Editing a nanobody against a Dinghuibacter ClpA/ClpB-like protein

The starting design is a 112-residue nanobody (VHH) that rests its CDR2 and nearby residues against a ClpA/ClpB-like protein from Dinghuibacter, possibly a single domain of it. All structures and outcomes here are predicted by computer, not measured. Numbering runs sequentially along each chain, without an antibody scheme.

Target: MPNPFSARAKEVLSFASEEAIRLDDHTLDTEHLLLGLIRQGNNYALTSFRHAHIDLDKLWKEAESASLLRGHSRRKPDLRLPLSRTATKVLERAEREARSLQSALIEPEHLVLALLRHKRNRAARILEQFSLGYEEFLRNLR

Starting design: EVQLVESGGGLVQAGGSLRLSCVASGIDESSLFLAWYRQPPGNERDWVATILYDIILYADSVKGRFTVSRDNAKNTLYLQMNSLEPEDTATYYCWDDDNKIWGQGTLVTVSS

Predicted structure:
Amino acid sequence: MPNPFSARAKEVLSFASEEAIRLDDHTLDTEHLLLGLIRQGNNYALTSFRHAHIDLDKLWKEAESASLLRGHSRRKPDLRLPLSRTATKVLERAEREARSLQSALIEPEHLVLALLRHKRNRAARILEQFSLGYEEFLRNLR
Amino acid sequence: EVQLVESGGGLVQAGGSLRLSCVASGIDESSLFLAWYRQPPGNERDWVATILYDIILYADSVKGRFTVSRDNAKNTLYLQMNSLEPEDTATYYCWDDDNKIWGQGTLVTVSS
């Protein structure tokens, strides 16, 4: 049985971590997952965003702004910030989303489905500002 | 160069417990994805658990019996194995997915 995370999903998380550090945040949170998705650049979640006519430059700016509004870390972070509680729940949920779609691996689109399932995270609120909810995103994947 | 060294394997009776360690050397803070695999005698390596930050995912066959933890200060990954069954007999490997490096493995034998 293979490791459940796909190569693309691992890249998204790696980029999200780098963005959280660049923005001098306290934790890796859901808006950094959006930054990681855009940076990874070659995934079905982004394809779906483009089909929904989401302006990726605006999406980037909204995600960056959400991180900056939390203020700076008071100490220099190492290369790995802890996950926020919310990001942890999203990542744990992503496995369930992958299974419900009969996917052997957790892919970037399953991260987005997990974000949209939990409406109480900043990434989901940002995506709702772009008129993208769970059902519309799921429909765009099919 | 990156090296992973597993330890803690041995012979244990069914129902018993064992704690495996995986010590990383030559790694400087870069690995995000670590995993435990096991290879039963005469079989292919099977995924046991993935460790990504604080997220730990387990194979269904070990969920509830095995627990993974990490000590970043010691660059050590642990696998606590409880309620061991003869089917858990295998060589256990740690895997660094970022560097594509396997450890040399530690043998666990569970007797009935």

The binder's framework Trp47 and CDR2 residues Thr50, Leu52 and Leu57 lie along the target's N-terminal loop, Met1 to Phe5. Also in CDR2, Tyr53 touches target Leu83, and Ile55 meets a target helix at Thr88, Leu91 and Glu92. In CDR1, Glu29, Leu32 and Phe33 reach target residues including Lys10, Leu13, Ser14, Leu79 and Arg80. CDR3's Asp97 forms a salt bridge with target Lys10. Each round edits the current lead, initially this design, and is compared with it.

Round 1. Q: Predicted gain, loss or no change from Ser30 to Pro and Ser31 to Arg, in CDR1?
A: Loss. Both serines only graze target Arg80, and the variant cannot be placed with confidence. Proline may constrain the loop, or arginine may repel Arg80, but the two effects cannot be separated. The starting design stays.

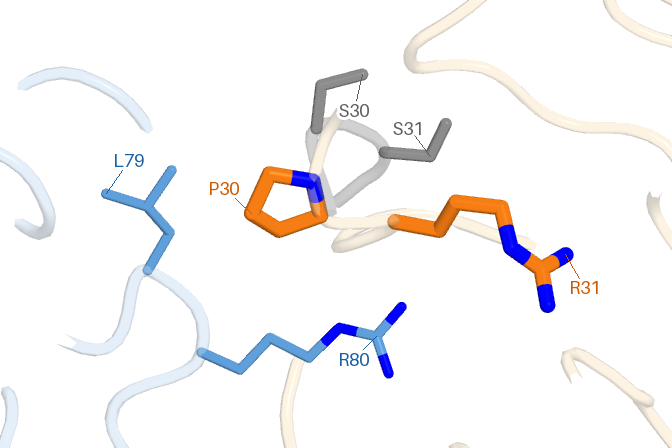
Ser30 to Pro and Ser31 to Arg near target Leu79 and Arg80, with old side chains gray, new ones orange and target residues blue. The close-ups each come from a single predicted structure, whose polar contacts are dashed; the text goes by what most predictions agree on, which may be fewer bonds.

Round 2. Q: Quick check on Ile55 to Met, in CDR2: is a gain, a loss or a wash expected?
A: A loss. Isoleucine rests on target Thr88, Leu91 and Glu92, while methionine yields no reliable pose. Both are hydrophobic, so shape or methionine's flexibility may matter. The edit is dropped.

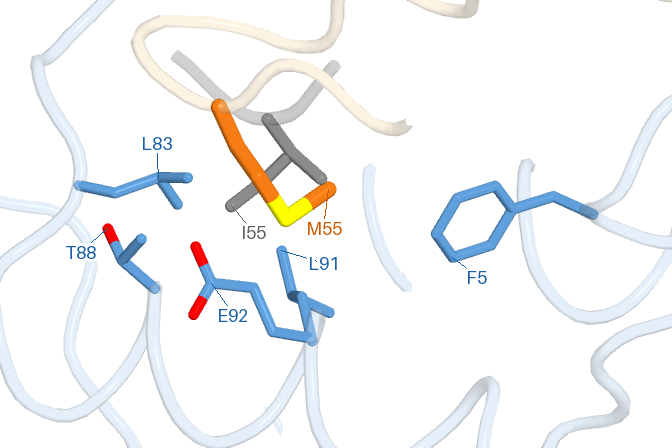
Ile55 to Met beside target Thr88, Leu91 and Glu92.

Round 3. Q: How does predicted affinity respond to Ile55 to Asp?
A: It falls sharply, and the variant's placement is uncertain. Aspartate would replace a nonpolar contact on target Leu91 with a negative charge near target Glu92, a likely mismatch on both fronts. Isoleucine stays.

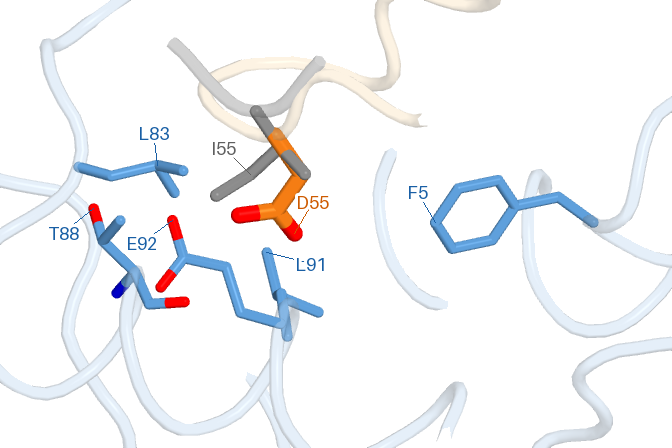
Ile55 to Asp, laid onto the earlier design's pose, beside target Thr88, Leu91 and Glu92.

Round 4. Q: After Tyr53 to Phe and Ile55 to Phe, both in CDR2, how well is the binder predicted to attach?
A: Better than before. Where Tyr53 touches target Leu83, Phe53 also reaches Leu13, Ser17 and Leu28. Phe55 keeps target Leu91 and Glu92 and trades Thr88 for Phe5 and Leu83. Binder Asp54 now rests on target Pro82 and hydrogen-bonds to the Leu83 backbone, although binder Glu29 leaves target Leu79. The rings plausibly suit this leucine-rich surface, but neither earns the credit alone. The pair becomes the current lead.

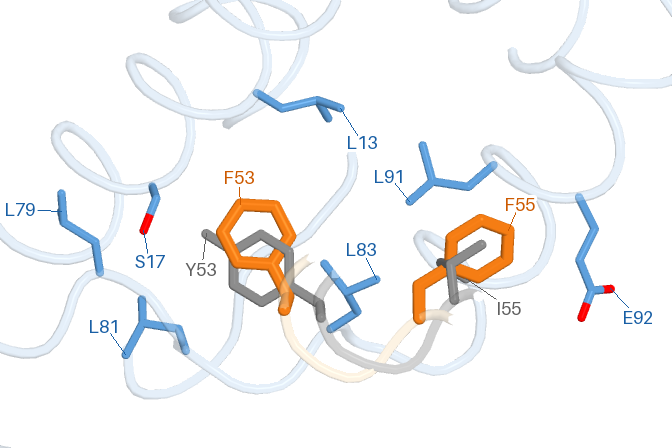
Tyr53 to Phe and Ile55 to Phe among target Leu13, Ser17, Leu83, Leu91 and Glu92.

Round 5. Q: Tell me what Leu32 to Ile and Phe33 to Val, in CDR1, do to predicted binding.
A: They compromise it. Leu32 lies against target Ser14 and Arg80, whereas isoleucine just brushes Ser14. Valine keeps Phe33's contact with target Lys10 but loses Leu13. These beta-branched side chains probably lack the reach, and the pair is discarded.

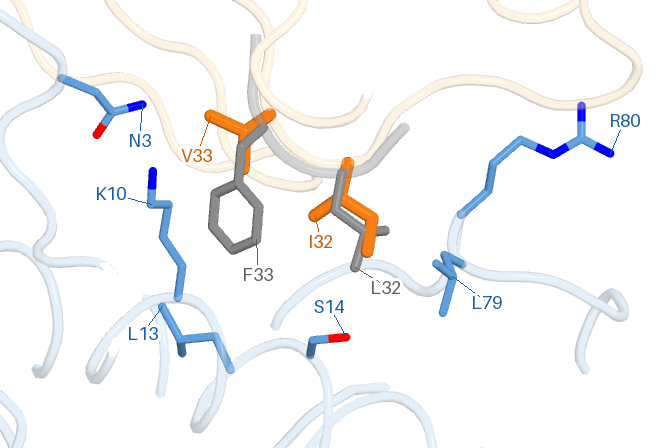
Leu32 to Ile and Phe33 to Val near target Lys10, Leu13, Ser14 and Arg80.

Round 6. Q: Predicted gain, loss or no change from Leu32 to Lys in CDR1 with Phe55 to Asp in CDR2?
A: A large loss. Lys32 makes no lasting contact, giving up target Ser14 and Arg80. As the binder shifts, Asp55 leaves target Phe5, Leu91 and Glu92, sitting by Pro82 and hydrogen-bonding to the Leu83 backbone. Each edit puts a charge where a hydrophobic side chain fits, and round 3 suggests aspartate alone could be costly. Neither is kept.

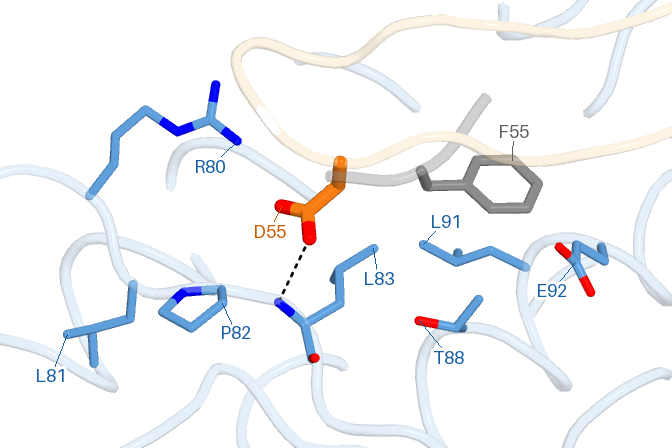
Phe55 to Asp near target Pro82, Leu83, Leu91 and Glu92.

Round 7. Q: Quick check on Leu52 to Glu, in CDR2: is a gain, a loss or a wash expected?
A: A heavy loss. Leucine sits against target Phe5, and with glutamate no dependable pose emerges. Burying a carboxylate against that ring is probably expensive. The current lead stands.

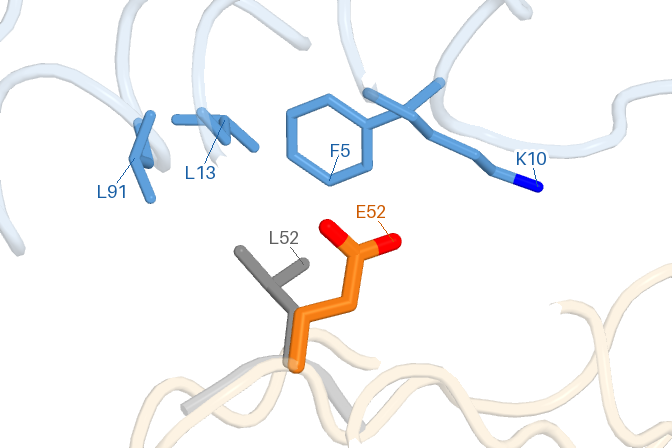
Leu52 to Glu near target Phe5, Leu13 and Leu91.

Round 8. Q: Describe the change in predicted affinity from Asp54 to Val, in CDR2.
A: It falls steeply, and the binder's position becomes uncertain. Aspartate touches target Pro82 and hydrogen-bonds to the Leu83 backbone. Valine's side chain cannot make that bond, which may explain the drop. Aspartate stays.

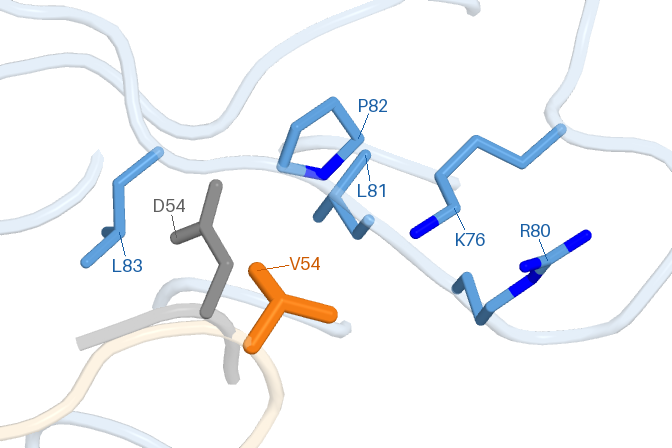
Asp54 to Val beside target Pro82 and Leu83.

Round 9. Q: Could you say how well the binder is expected to attach after Asp97 to Tyr, in CDR3?
A: Far less well. Aspartate lies against target Lys10 and forms a salt bridge with it, while the tyrosine variant has no convincing placement. Losing the charge pair is a likely cause, though the ring's bulk could contribute. The edit is dropped.

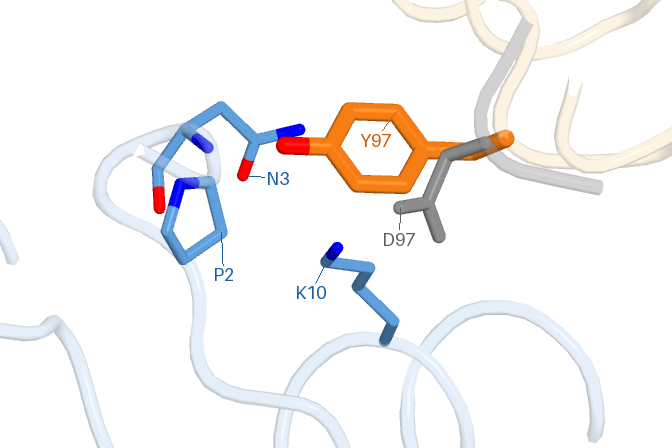
Asp97 to Tyr, laid onto the earlier design's pose, near target Asn3 and Lys10.

Round 10. Q: Tell me how predicted binding fares with Ser31 to Asn in CDR1 and Phe55 to Ser in CDR2.
A: It is badly compromised. Asn31, like serine, only skims target Arg80. Ser55 hydrogen-bonds to the target's Leu83 backbone but loses Phe5, Leu91 and Glu92. The binder shifts, and its Leu57 moves onto target Phe5, Thr88 and Leu91. Removing the ring looks the likelier cause, though it is not tested alone. The current lead stands.

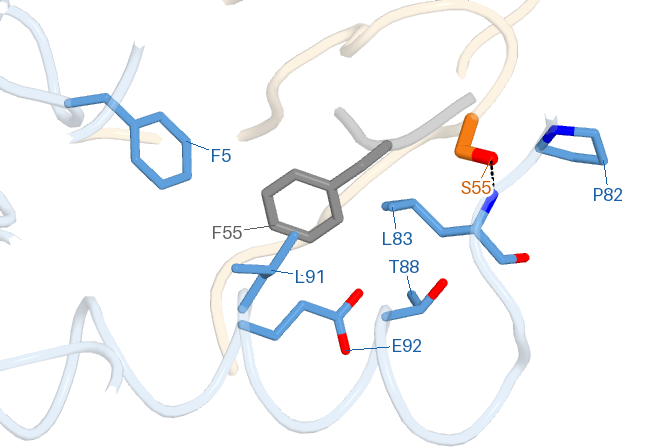
Phe55 to Ser near target Phe5, Leu83, Leu91 and Glu92.

Round 11. Q: Predicted gain, loss or no change from Ala35 to Leu in CDR1 with Phe53 to Tyr in CDR2?
A: Loss. Either side chain at 35 hardly meets target Asn3. Tyr53 hydrogen-bonds to target Ser17 and rests on Arg80 and Leu81, but leaves Leu13, Leu28 and Leu83. Binder Asp54 also loses its hold on target Pro82 and Leu83. The hydroxyl may keep the ring out of its hydrophobic niche, though Leu35 could share the blame. Both edits are dropped.

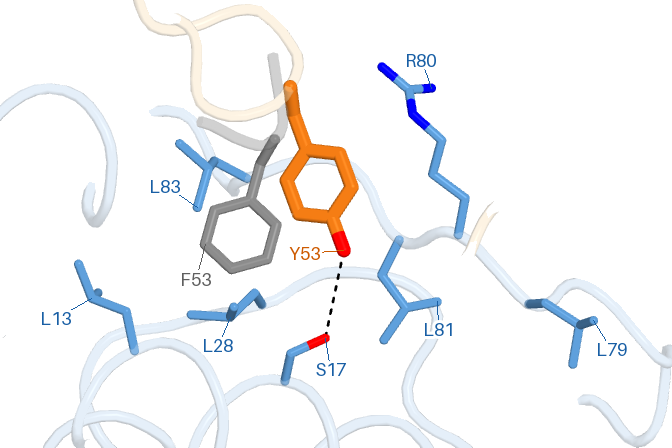
Phe53 to Tyr among target Leu13, Ser17, Leu28, Arg80, Leu81 and Leu83.

Round 12. Q: Quick check on Thr50 to Phe, in CDR2: is a gain, a loss or a wash expected?
A: A gain. Threonine touches target Asn3 and Phe5, and phenylalanine adds Pro4. Binder Asp46 and Trp47 settle against target Pro2, and binder Asp97 hydrogen-bonds to target Asn3. Some contacts lapse, including binder Phe55's with target Phe5, but broader coverage of the N-terminal loop appears to outweigh them. Phe50 joins the current lead.

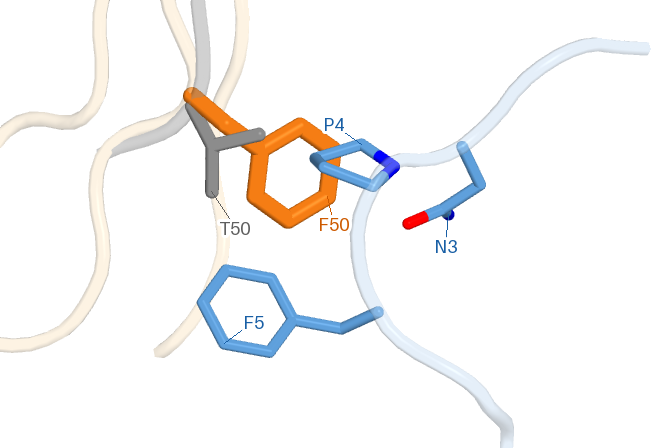
Thr50 to Phe beside target Asn3, Pro4 and Phe5.

Round 13. Q: How does predicted affinity respond to Asp54 to Lys, in CDR2?
A: It falls a long way. Lysine finds no steady partner, losing target Pro82 and the hydrogen bond to the Leu83 backbone. Binder Phe53 also slips off target Ser17, Leu28 and Leu83. Together with round 8, this suggests that aspartate's short hydrogen-bond acceptor helps seat the loop. Aspartate stays.

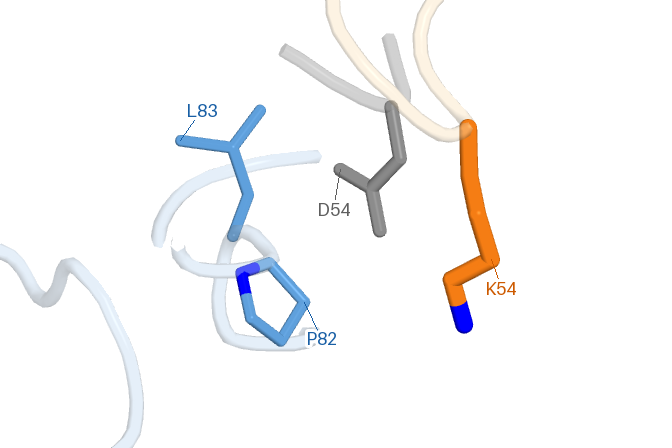
Asp54 to Lys beside target Pro82 and Leu83.

Round 14. Q: Could you say how well the binder is expected to attach after Leu52 to Pro, in CDR2?
A: Better. Proline touches target Phe5, as leucine does. Binder Phe50 gains target Lys10, while binder Asn72 loses a hydrogen bond to target Arg80. These contacts do not clearly explain the gain. Proline may stiffen the loop while, unlike glutamate, keeping the site nonpolar. Pro52 is carried forward.

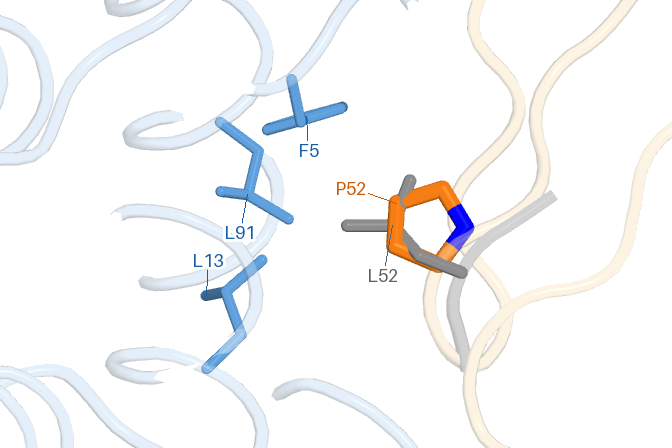
Leu52 to Pro near target Phe5, Leu13 and Leu91.

Round 15. Q: Tell me what Phe33 to Met in CDR1 and Phe55 to Tyr in CDR2 do to predicted binding.
A: They compromise it severely. Met33 keeps target Lys10 and Leu13 and adds Ser14. Tyr55 keeps target Leu91 and Glu92, loses Thr88 and hydrogen-bonds to Glu95. Elsewhere, binder Leu32 leaves target Ser14 and binder Phe50 leaves target Asn3. Such modest exchanges do not explain so large a drop, and neither edit can be singled out. Both phenylalanines stay.

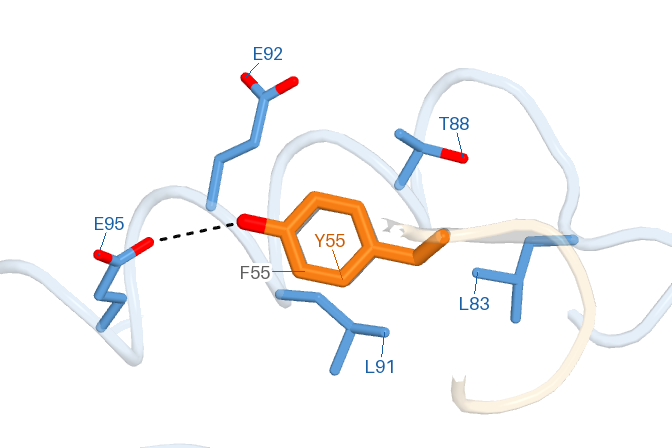
Phe55 to Tyr beside target Thr88, Leu91, Glu92 and Glu95.

Round 16. Q: Predicted gain, loss or no change from Leu34 to Gln, in CDR1?
A: Essentially no change. Leucine has no regular target contact, while glutamine hydrogen-bonds to target Arg80. Binder Ser30 gains a hydrogen bond to target Asp78, but binder Asp54 leaves target Pro82. The new polar bonds may do little more than replace bonds to water. The current lead keeps leucine.

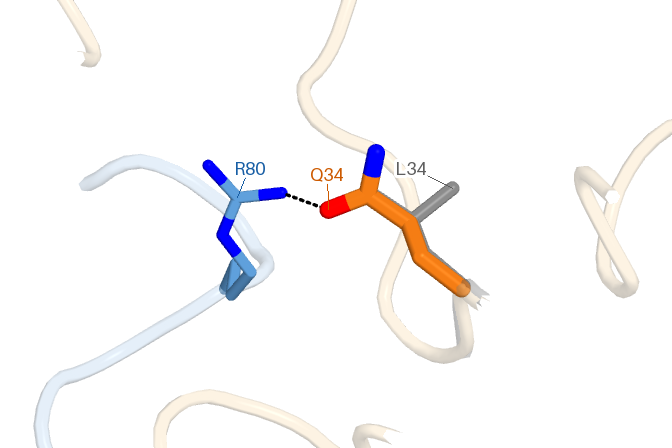
Leu34 to Gln near target Arg80.

Round 17. Q: Quick check on Phe53 to Val and Phe55 to Leu, in CDR2: is a gain, a loss or a wash expected?
A: A loss. Val53 keeps target Leu83 and makes a backbone hydrogen bond with Arg80, but no longer reaches Leu13, Ser17 or Leu28. Leu55 keeps target Leu91 and Glu92 but loses Thr88. The smaller side chains probably fill these sites less well, and the pair is discarded.

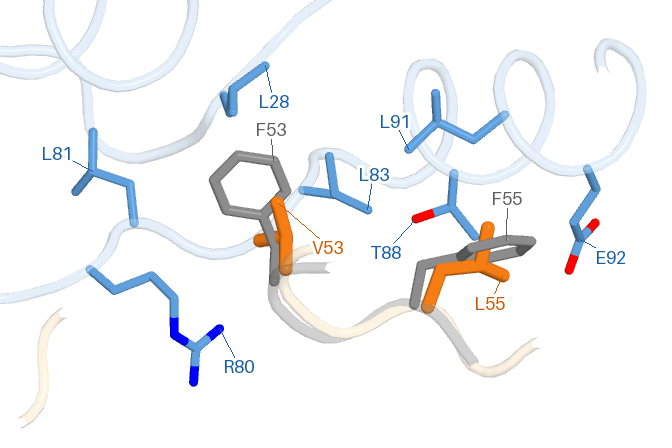
Phe53 to Val and Phe55 to Leu among target Leu28, Arg80, Leu83, Thr88, Leu91 and Glu92.

The best design overall is the lead from round 14, carrying Thr50 to Phe, Leu52 to Pro, Tyr53 to Phe and Ile55 to Phe, all in CDR2. It is predicted to bind far better than the start, with a confidently modelled interface.

Final design: EVQLVESGGGLVQAGGSLRLSCVASGIDESSLFLAWYRQPPGNERDWVAFIPFDFILYADSVKGRFTVSRDNAKNTLYLQMNSLEPEDTATYYCWDDDNKIWGQGTLVTVSS

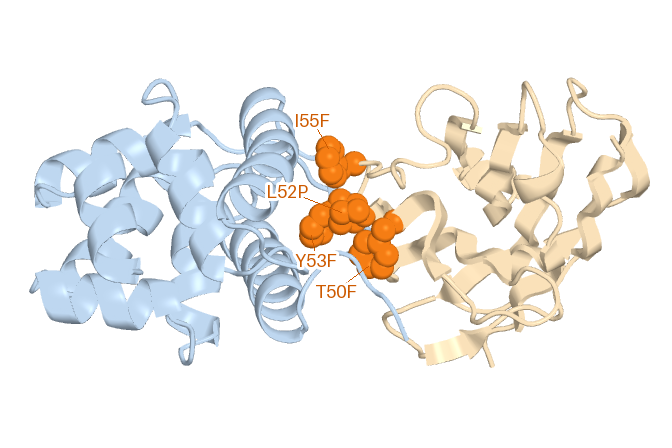
The whole final complex, target pale blue and binder pale orange, with side chains that differ from the start as orange spheres.

The predictions favor a largely hydrophobic CDR2. Binder position 50 suits phenylalanine across target Asn3, Pro4 and Phe5, and position 52 suits proline against Phe5. Phenylalanines at 53 and 55, gained as a pair, cover the target's Leu13, Leu28 and Leu83 patch and its helix at Thr88, Leu91 and Glu92. Binder Leu32 and Phe33 appear worth keeping against the helix from target Lys10 to Ser14, while framework Trp47 lines the target's N-terminal loop.

Among polar contacts, the predictions favor binder Asp54 at the target's Leu83 backbone and binder Asp97 at target Lys10. They argue against replacing either aspartate, putting negative charge at 52 or 55, or swapping the paired phenylalanines for smaller side chains. Variants with a hydroxyl added to either ring also fare worse, though always alongside another edit, and extra hydrogen bonds alone bring no assurance of stronger predicted binding.